# Exploring a minibinder for a Deinococcus DPH-type MB domain-containing protein

The target is a DPH-type MB domain-containing protein from Deinococcus.

Target sequence: MNGMYQAFCEACGEELLFTEQDLREFQDGDIITCDCCHTDLEIVKTDEGLELHRHVWMTTCPKCSEEFELTEEMLQKSLAQCPHCKYKFALEWEE

Starting binder sequence: RRNYRRPFGPDDYYYRYVLIIVRDRNGNLVVRFVRARVSRRDFRRGYVDVDFRGRRYRVYYREYHNPYRSIEIQ

Structure prediction before any mutation:
């Protein structure tokens, strides 16, 4: 239908359907969670509709201040290692 | 069906985790994911302020997926 837009989960390929009302309500940078694979996806609005980009965590190393991506493995283990200075540090989630 | 959770209501803000650098009880540096209420204004100006354990942090970031820099403020 002309009032429906589709986008796909970048992680699992699940088709997600959005209405025109959804497009009006969503803003760039809004986060949704795919119910199929539980990946967080970031909304990017385009001229033709919207795109879904896999949300990735970037952090600054607390020791050397270099930036790097937190991998799925680091998140699962709650332990990160800076690829620049090799320093290891914990990741803690607010309860 | 709609196989996703809406992250927000129709308001000008949403909730998400942001990252701050703090010391744990042993003095070790850790990165902590803190739940923040982020307005569209916060997003445009490039930072959001969060409170953690009575201290206030300003979390700077550029666009989505960008790393942030947090600073404790008064």
């Amino acid at each position: 239908m002309n009032g429906m837009y589709q986008a796909f989960c970048e992680a699992c390929g699940e088709e997600l359907l959005f209405t025109e009302q959804d497009l009006r309500e969503f803003q760039d940078g809004d986060i949704i969670t795919c119910d199929c694979c539980h990946t967080d996806l970031e909304i990017v609005k385009t001229d033709e509709g919207l795109e879904l980009h896999r949300h990735v965590w970037m952090t600054t190393c607390p020791k050397c201040s270099e930036e790097f991506e937190l991998t799925e493995e680091m998140l699962q283990k709650s332990l990160a290692q800076c690829p620049h200075c090799k320093y290891k540090f914990a990741l803690e989630w607010e309860e | 069906r709609r196989n996703y959770r809406r992250p927000f209501g129709p308001d000008d803000y949403y909730y998400r985790y942001v990252l701050i650098i703090v010391r744990d009880r042993n003095g070790n540096l850790v990165v902590r994911f803190v739940r923040a209420r982020v307005s569209r204004r916060d997003f445009r100006r490039g930072y959001v302020d969060v409170d953690f354990r009575g201290r206030r942090y300003r979390v700077y970031y550029r666009e989505y997926h960008n790393p942030y820099r947090s600073i404790e403020i008064q």

Nothing here is tested at the bench: all structures and effects on binding are computed predictions.

## The paired strands

Which is predicted to bind more tightly, the binder's Arg32Ala mutant or the baseline, here the starting design?

Result: The baseline, by a wide margin. Arg32, on the binder's third strand, lies against target Glu92 and forms a salt bridge with it. Alanine has neither the reach nor the charge, and the mutant cannot be placed on the target reliably. This pairing probably helps anchor the strand.

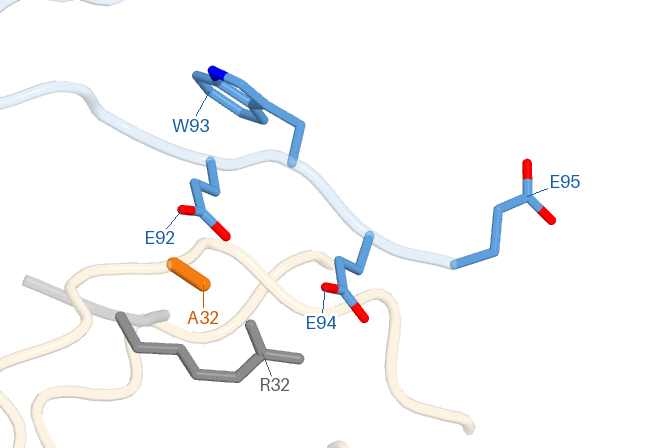
Arg32Ala near target Glu92, Trp93, Glu94 and Glu95, with the old side chain gray, the new one orange and target residues blue. These views use one predicted model apiece and draw its polar contacts as dashes; a bond that most other predictions lack is treated as absent in the text.

How do Val31Thr and Tyr68Phe together affect predicted binding?

Result: Very negatively, most likely. Binder Val31 touches target Phe89 and Leu91 while its backbone pairs with Ala90 and Glu92. Tyr68, on the sixth strand, hydrogen-bonds to target Thr60 through its backbone. The mutant has no dependable bound structure. Threonine's hydroxyl may suit the oily patch poorly, but neither edit is tested alone.

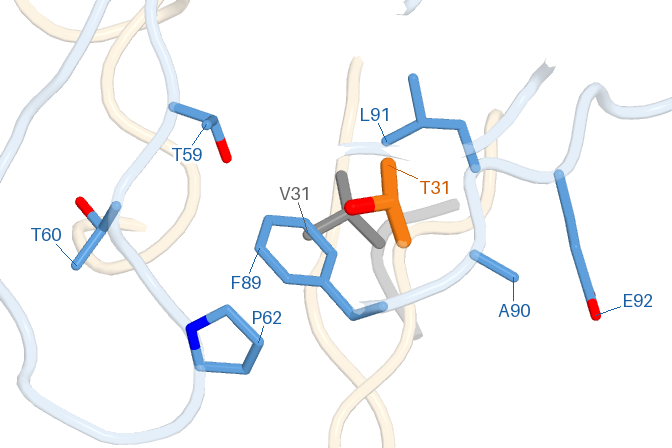
Val31Thr, laid onto the baseline's pose, near target Phe89, Ala90, Leu91 and Glu92.

Is Arg6Tyr expected to be harmful or helpful?

Result: Harmful, apparently. Arg6, on the binder's first strand, forms salt bridges with target Asp22 and Glu25. Tyrosine instead rests on target Phe26, Asp30 and Ile32 and hydrogen-bonds to Asp30. The new contacts seem not to repay the lost charge pairs and the packing that neighbouring binder Pro7 gives up on target Phe26.

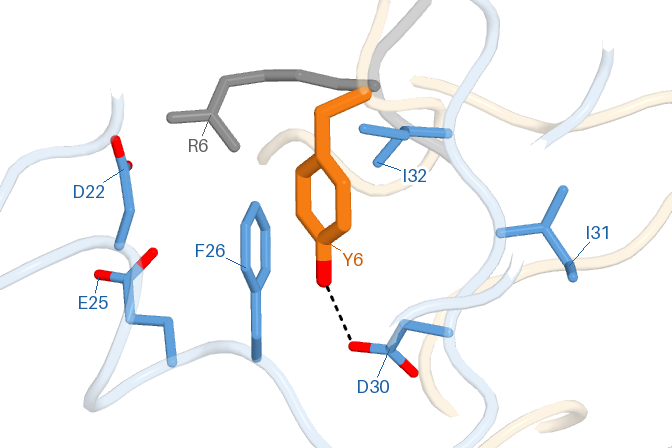
Arg6Tyr among target Asp22, Glu25, Phe26, Asp30 and Ile32.

Does the mutant with Val31Ala and Phe33Leu bind more tightly or more loosely in the model?

Result: Far more loosely. On the binder's third strand, Val31 covers target Phe89 and Leu91, while Phe33 nestles among Trp57, Leu75, Leu91 and Trp93. With both side chains smaller, no convincing complex emerges. The hydrophobic surface is probably underfilled, though the blame cannot be divided.

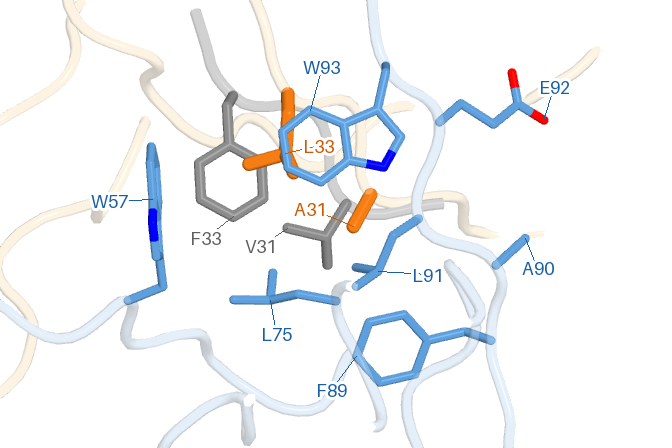
Phe33Leu and Val31Ala beside target Trp57, Leu75, Phe89, Leu91 and Trp93.

## Around target Asp28 and Glu42

Between Tyr64Thr and the baseline, which has the stronger predicted binding?

Result: Neither; they look equivalent, and the baseline stays. Tyr64, in a binder loop, hydrogen-bonds to the backbone of target Asp28 and leans on Asp28, Gly29, Glu42 and Val44. Threonine only grazes Glu42. Despite its many contacts, the ring appears dispensable at this stage.

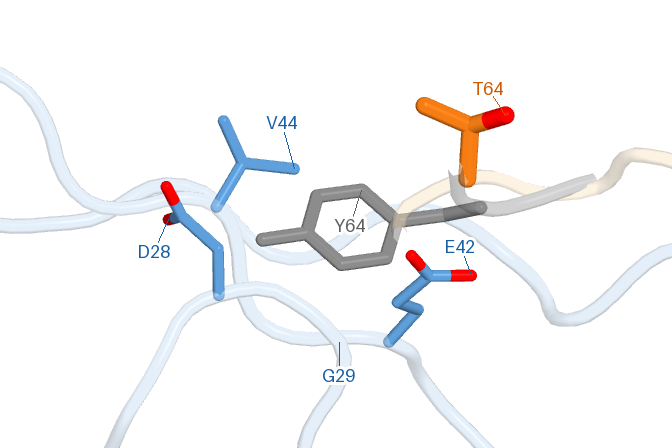
Tyr64Thr near target Asp28, Gly29, Glu42 and Val44.

What is the modelled impact of Val34Phe with Tyr64Arg?

Result: Strongly negative. Val34, on the binder's third strand, only brushes target Glu94, while Tyr64 sits by target Asp28 and Glu42. The mutant finds no trustworthy position. Since threonine is tolerated at 64, losing tyrosine is an unlikely explanation by itself. Either the bulky phenylalanine or the long arginine could be disruptive.

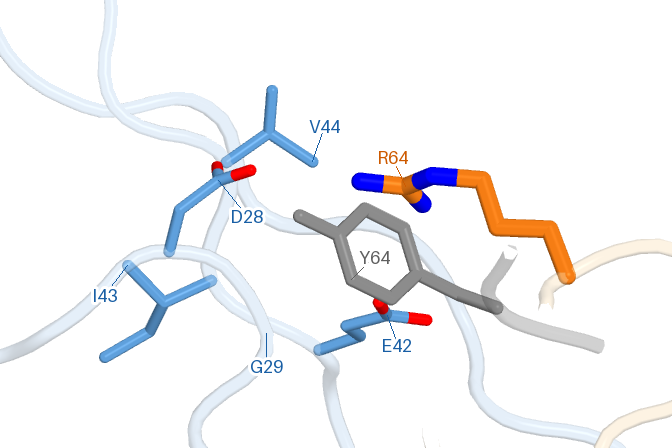
Tyr64Arg near target Asp28, Gly29, Glu42 and Val44.

Does Glu63Arg help or harm predicted binding?

Result: It helps, apparently, and the mutant becomes the baseline. Binder Glu63, in the same loop as Tyr64, has no lasting contact with the target. Arginine forms salt bridges with target Asp28 and Glu42 and lies against Glu42. Reversing the charge plausibly turns a poor match to this acidic patch into an attraction. Binder Tyr61 also gains a hydrogen bond to target Glu42, and binder Leu29 a backbone hydrogen bond to target Tyr87.

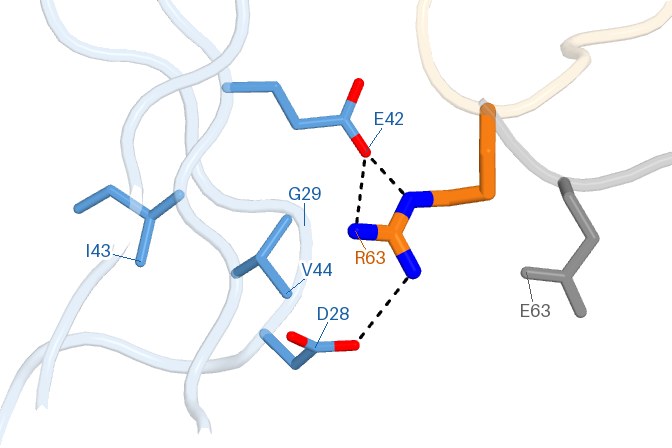
Glu63Arg beside target Asp28 and Glu42.

With Arg5Ser and Tyr61Asn, is binding expected to be tighter or looser than the new baseline's?

Result: Looser. Serine keeps the backbone pairing that Arg5, on the binder's first strand, makes with target Thr33. On the fifth strand, asparagine loses Tyr61's hydrogen bond to target Glu42 and makes no stable replacement. Its shorter reach is a plausible cause, though Arg5Ser may contribute.

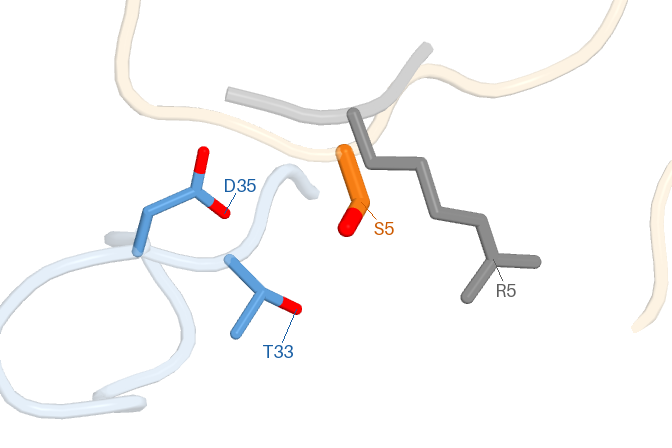
Arg5Ser next to target Thr33 and Asp35.

## Loops and strand margins

Which does the model favor, the baseline or a mutant with Arg53Asp and Pro67Phe?

Result: The mutant, and both edits are carried forward. Neither of these binder loop positions holds a steady target contact, before or after. Elsewhere, binder His65 gains a backbone hydrogen bond to target His55, while binder Arg16 loses its bond to that residue and some hydrophobic packing disappears. The contacts do not explain the gain.

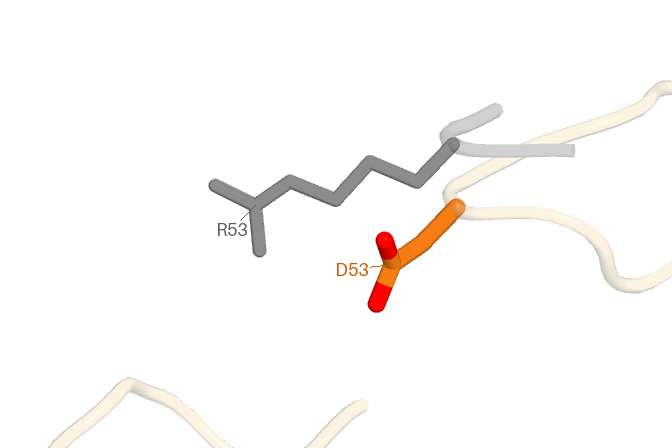
Arg53Asp, with no target residue close enough to be drawn.

How would Asn28Met change predicted binding?

Result: Negligibly, most likely, so it is not kept. Asn28, on the binder's third strand, just reaches target Tyr87, and methionine settles against that ring. The pairing is chemically reasonable, but extra packing here seems to add little.

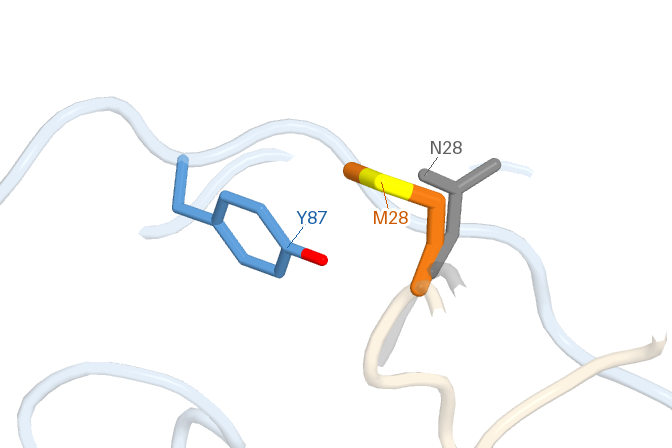
Asn28Met beside target Tyr87.

Is Val30Glu a help or a hindrance in the model?

Result: A severe hindrance. Val30, on the binder's third strand, rests against target Ala90 and Glu92, and glutamate holds neither contact. Binder Ile21 also leaves target Pro62, and binder Leu29 loses its bond to target Tyr87. A new salt bridge from binder Arg32 to target Glu94 does not rescue the mutant. Repulsion from Glu92 and the loss of a strand-favoring valine are both likely costs.

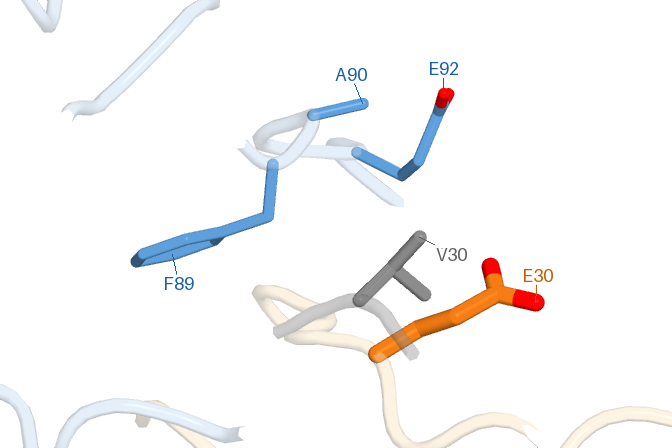
Val30Glu near target Phe89, Ala90 and Glu92.

Do Pro7Ala and Asp12Gly tighten or loosen predicted binding?

Result: They tighten it, and both join the baseline. Pro7, in the loop after the binder's first strand, only skims target Ile31 and Ile32. Alanine packs against Ile31 and forms a backbone hydrogen bond with it, plausibly because it has the amide hydrogen that proline lacks. Binder loop position 12 has no steady contact either way, but nearby Tyr14 gains a hydrogen bond to target Asp40. Removing an acid may also help against this acidic target, so neither edit earns sole credit.

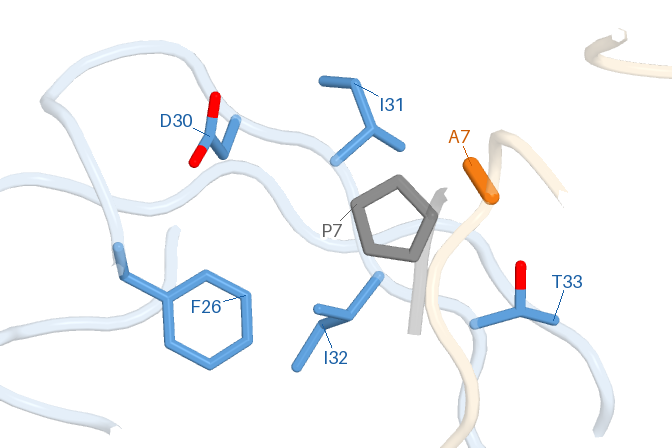
Pro7Ala alongside target Phe26, Ile31, Ile32 and Thr33.

## Around target Glu42, His55 and Trp57

Which should bind more tightly according to the model, the baseline or Asn66Leu with Arg69His?

Result: The baseline. Binder loop residue Asn66 touches target Trp57 and hydrogen-bonds to the backbone of Met58, whereas leucine packs against His55. Arg69, on the binder's sixth strand, forms a salt bridge with target Glu67, whereas histidine merely grazes Thr60. Each edit removes a polar link, and either loss could matter.

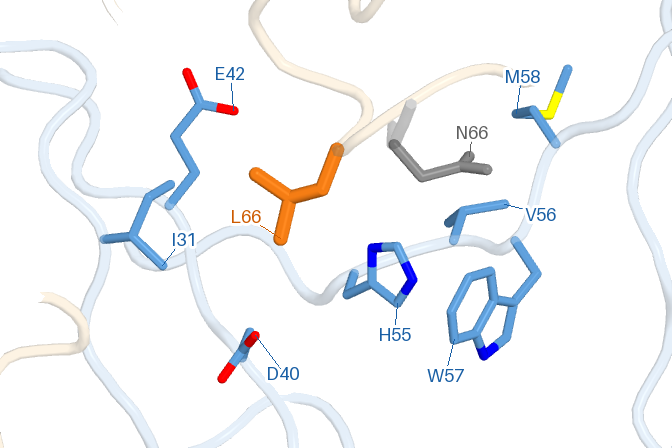
Asn66Leu near target His55, Trp57 and Met58.

What is the expected effect of Arg2Asp together with Tyr64His?

Result: Negative, most likely. Arg2, in the binder's opening loop, packs and pairs backbones with target Leu17 and forms a salt bridge with Asp22. Aspartate retains only glancing contacts with target Leu17 and Asp35. Binder His64 still bonds to target Glu42 and Val56 but lacks tyrosine's packing on Glu42, Val44 and His53. The earlier tolerance of threonine at 64 points toward the charge reversal, although that loop's contacts have since shifted.

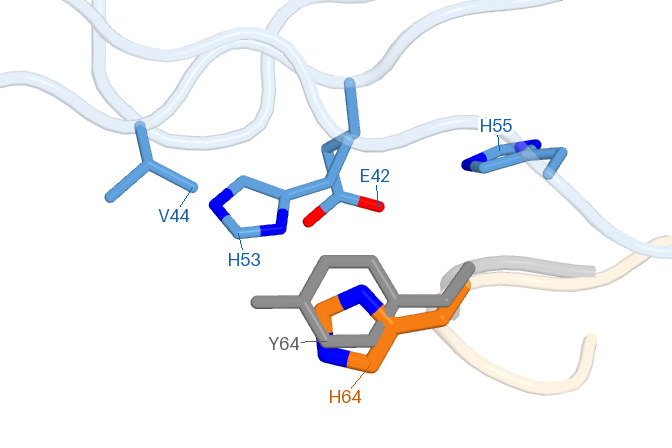
Tyr64His among target Glu42, Val44, His53 and His55.

Is Arg63Leu predicted to do harm or good?

Result: Harm, apparently. Leucine in this binder loop still lies against target Glu42 but cannot form arginine's salt bridges with Asp28 and Glu42. Binder Arg16 also loses its salt bridge to target Asp40. Arginine outperforms both glutamate and leucine at 63, suggesting that positive charge matters more than bulk alone.

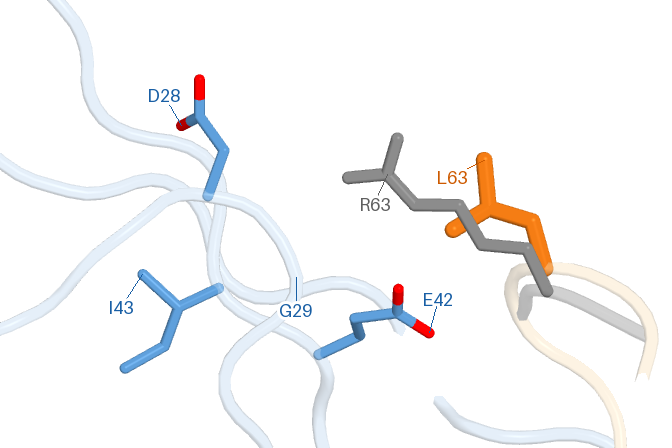
Arg63Leu beside target Asp28 and Glu42.

Does a mutant with Tyr17Leu and Tyr61Thr hold the target more tightly or more loosely in the prediction?

Result: Much more loosely. Tyr17, on the binder's second strand, lies against target Trp93 and Glu94 and hydrogen-bonds to the Glu94 backbone; leucine keeps only the Trp93 contact. Binder Tyr61 hydrogen-bonds to target Glu42 and His55 and packs against His55, and threonine loses all of this. Both tyrosines probably serve by placing a hydroxyl at the end of a long ring, though their shares are unresolved.

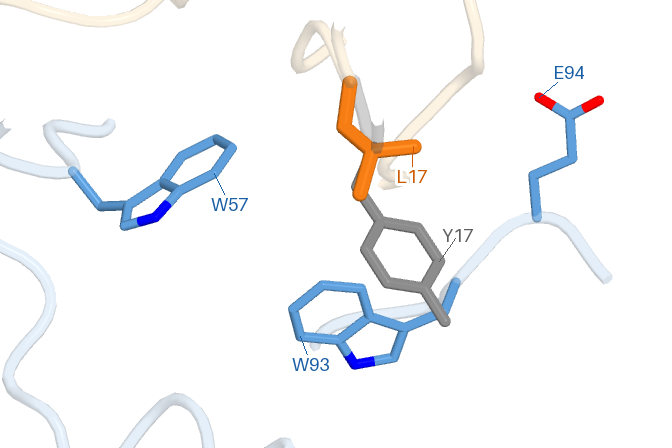
Tyr17Leu near target Trp57, Trp93 and Glu94.

## The whole interface

The best design carries Pro7Ala, Asp12Gly, Arg53Asp, Glu63Arg and Pro67Phe. It is predicted to bind far better than the starting design, with a confidently modelled interface.

Final binder sequence: RRNYRRAFGPDGYYYRYVLIIVRDRNGNLVVRFVRARVSRRDFRRGYVDVDFDGRRYRVYYRRYHNFYRSIEIQ

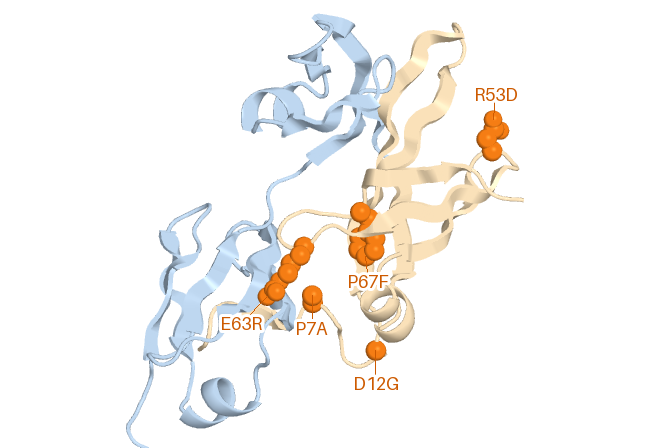
The final complex, with the target pale blue, the binder pale orange and side chains that differ from the start as orange spheres.

The predictions favor a binder that pairs its backbone with two target strands, using positions 31 and 33 along target Ala90 to Glu94, and positions 5 and 7 along target Thr33 and Ile31. Binder Val30, Val31 and Phe33 supply hydrophobic cover, the last two over target Phe89, Leu91, Trp57 and Trp93.

Positive charge is favored opposite the target's acids, most clearly binder Arg32 at target Glu92 and binder Arg63 at target Asp28 and Glu42. Binder Arg6 also beats tyrosine, although its salt bridges are absent from the final model. Paired edits give weaker support to arginine at binder positions 2 and 69, tyrosine at 17 and 61, asparagine at 66 and alanine at 7. Positions 28 and 64 each tolerate one substitution without gain.

The predictions argue against an acid at binder position 30, neutral replacements for Arg32 or Arg63, and shrinking Val31 and Phe33 together. Added packing alone, as at positions 6 and 28, brings no predicted benefit.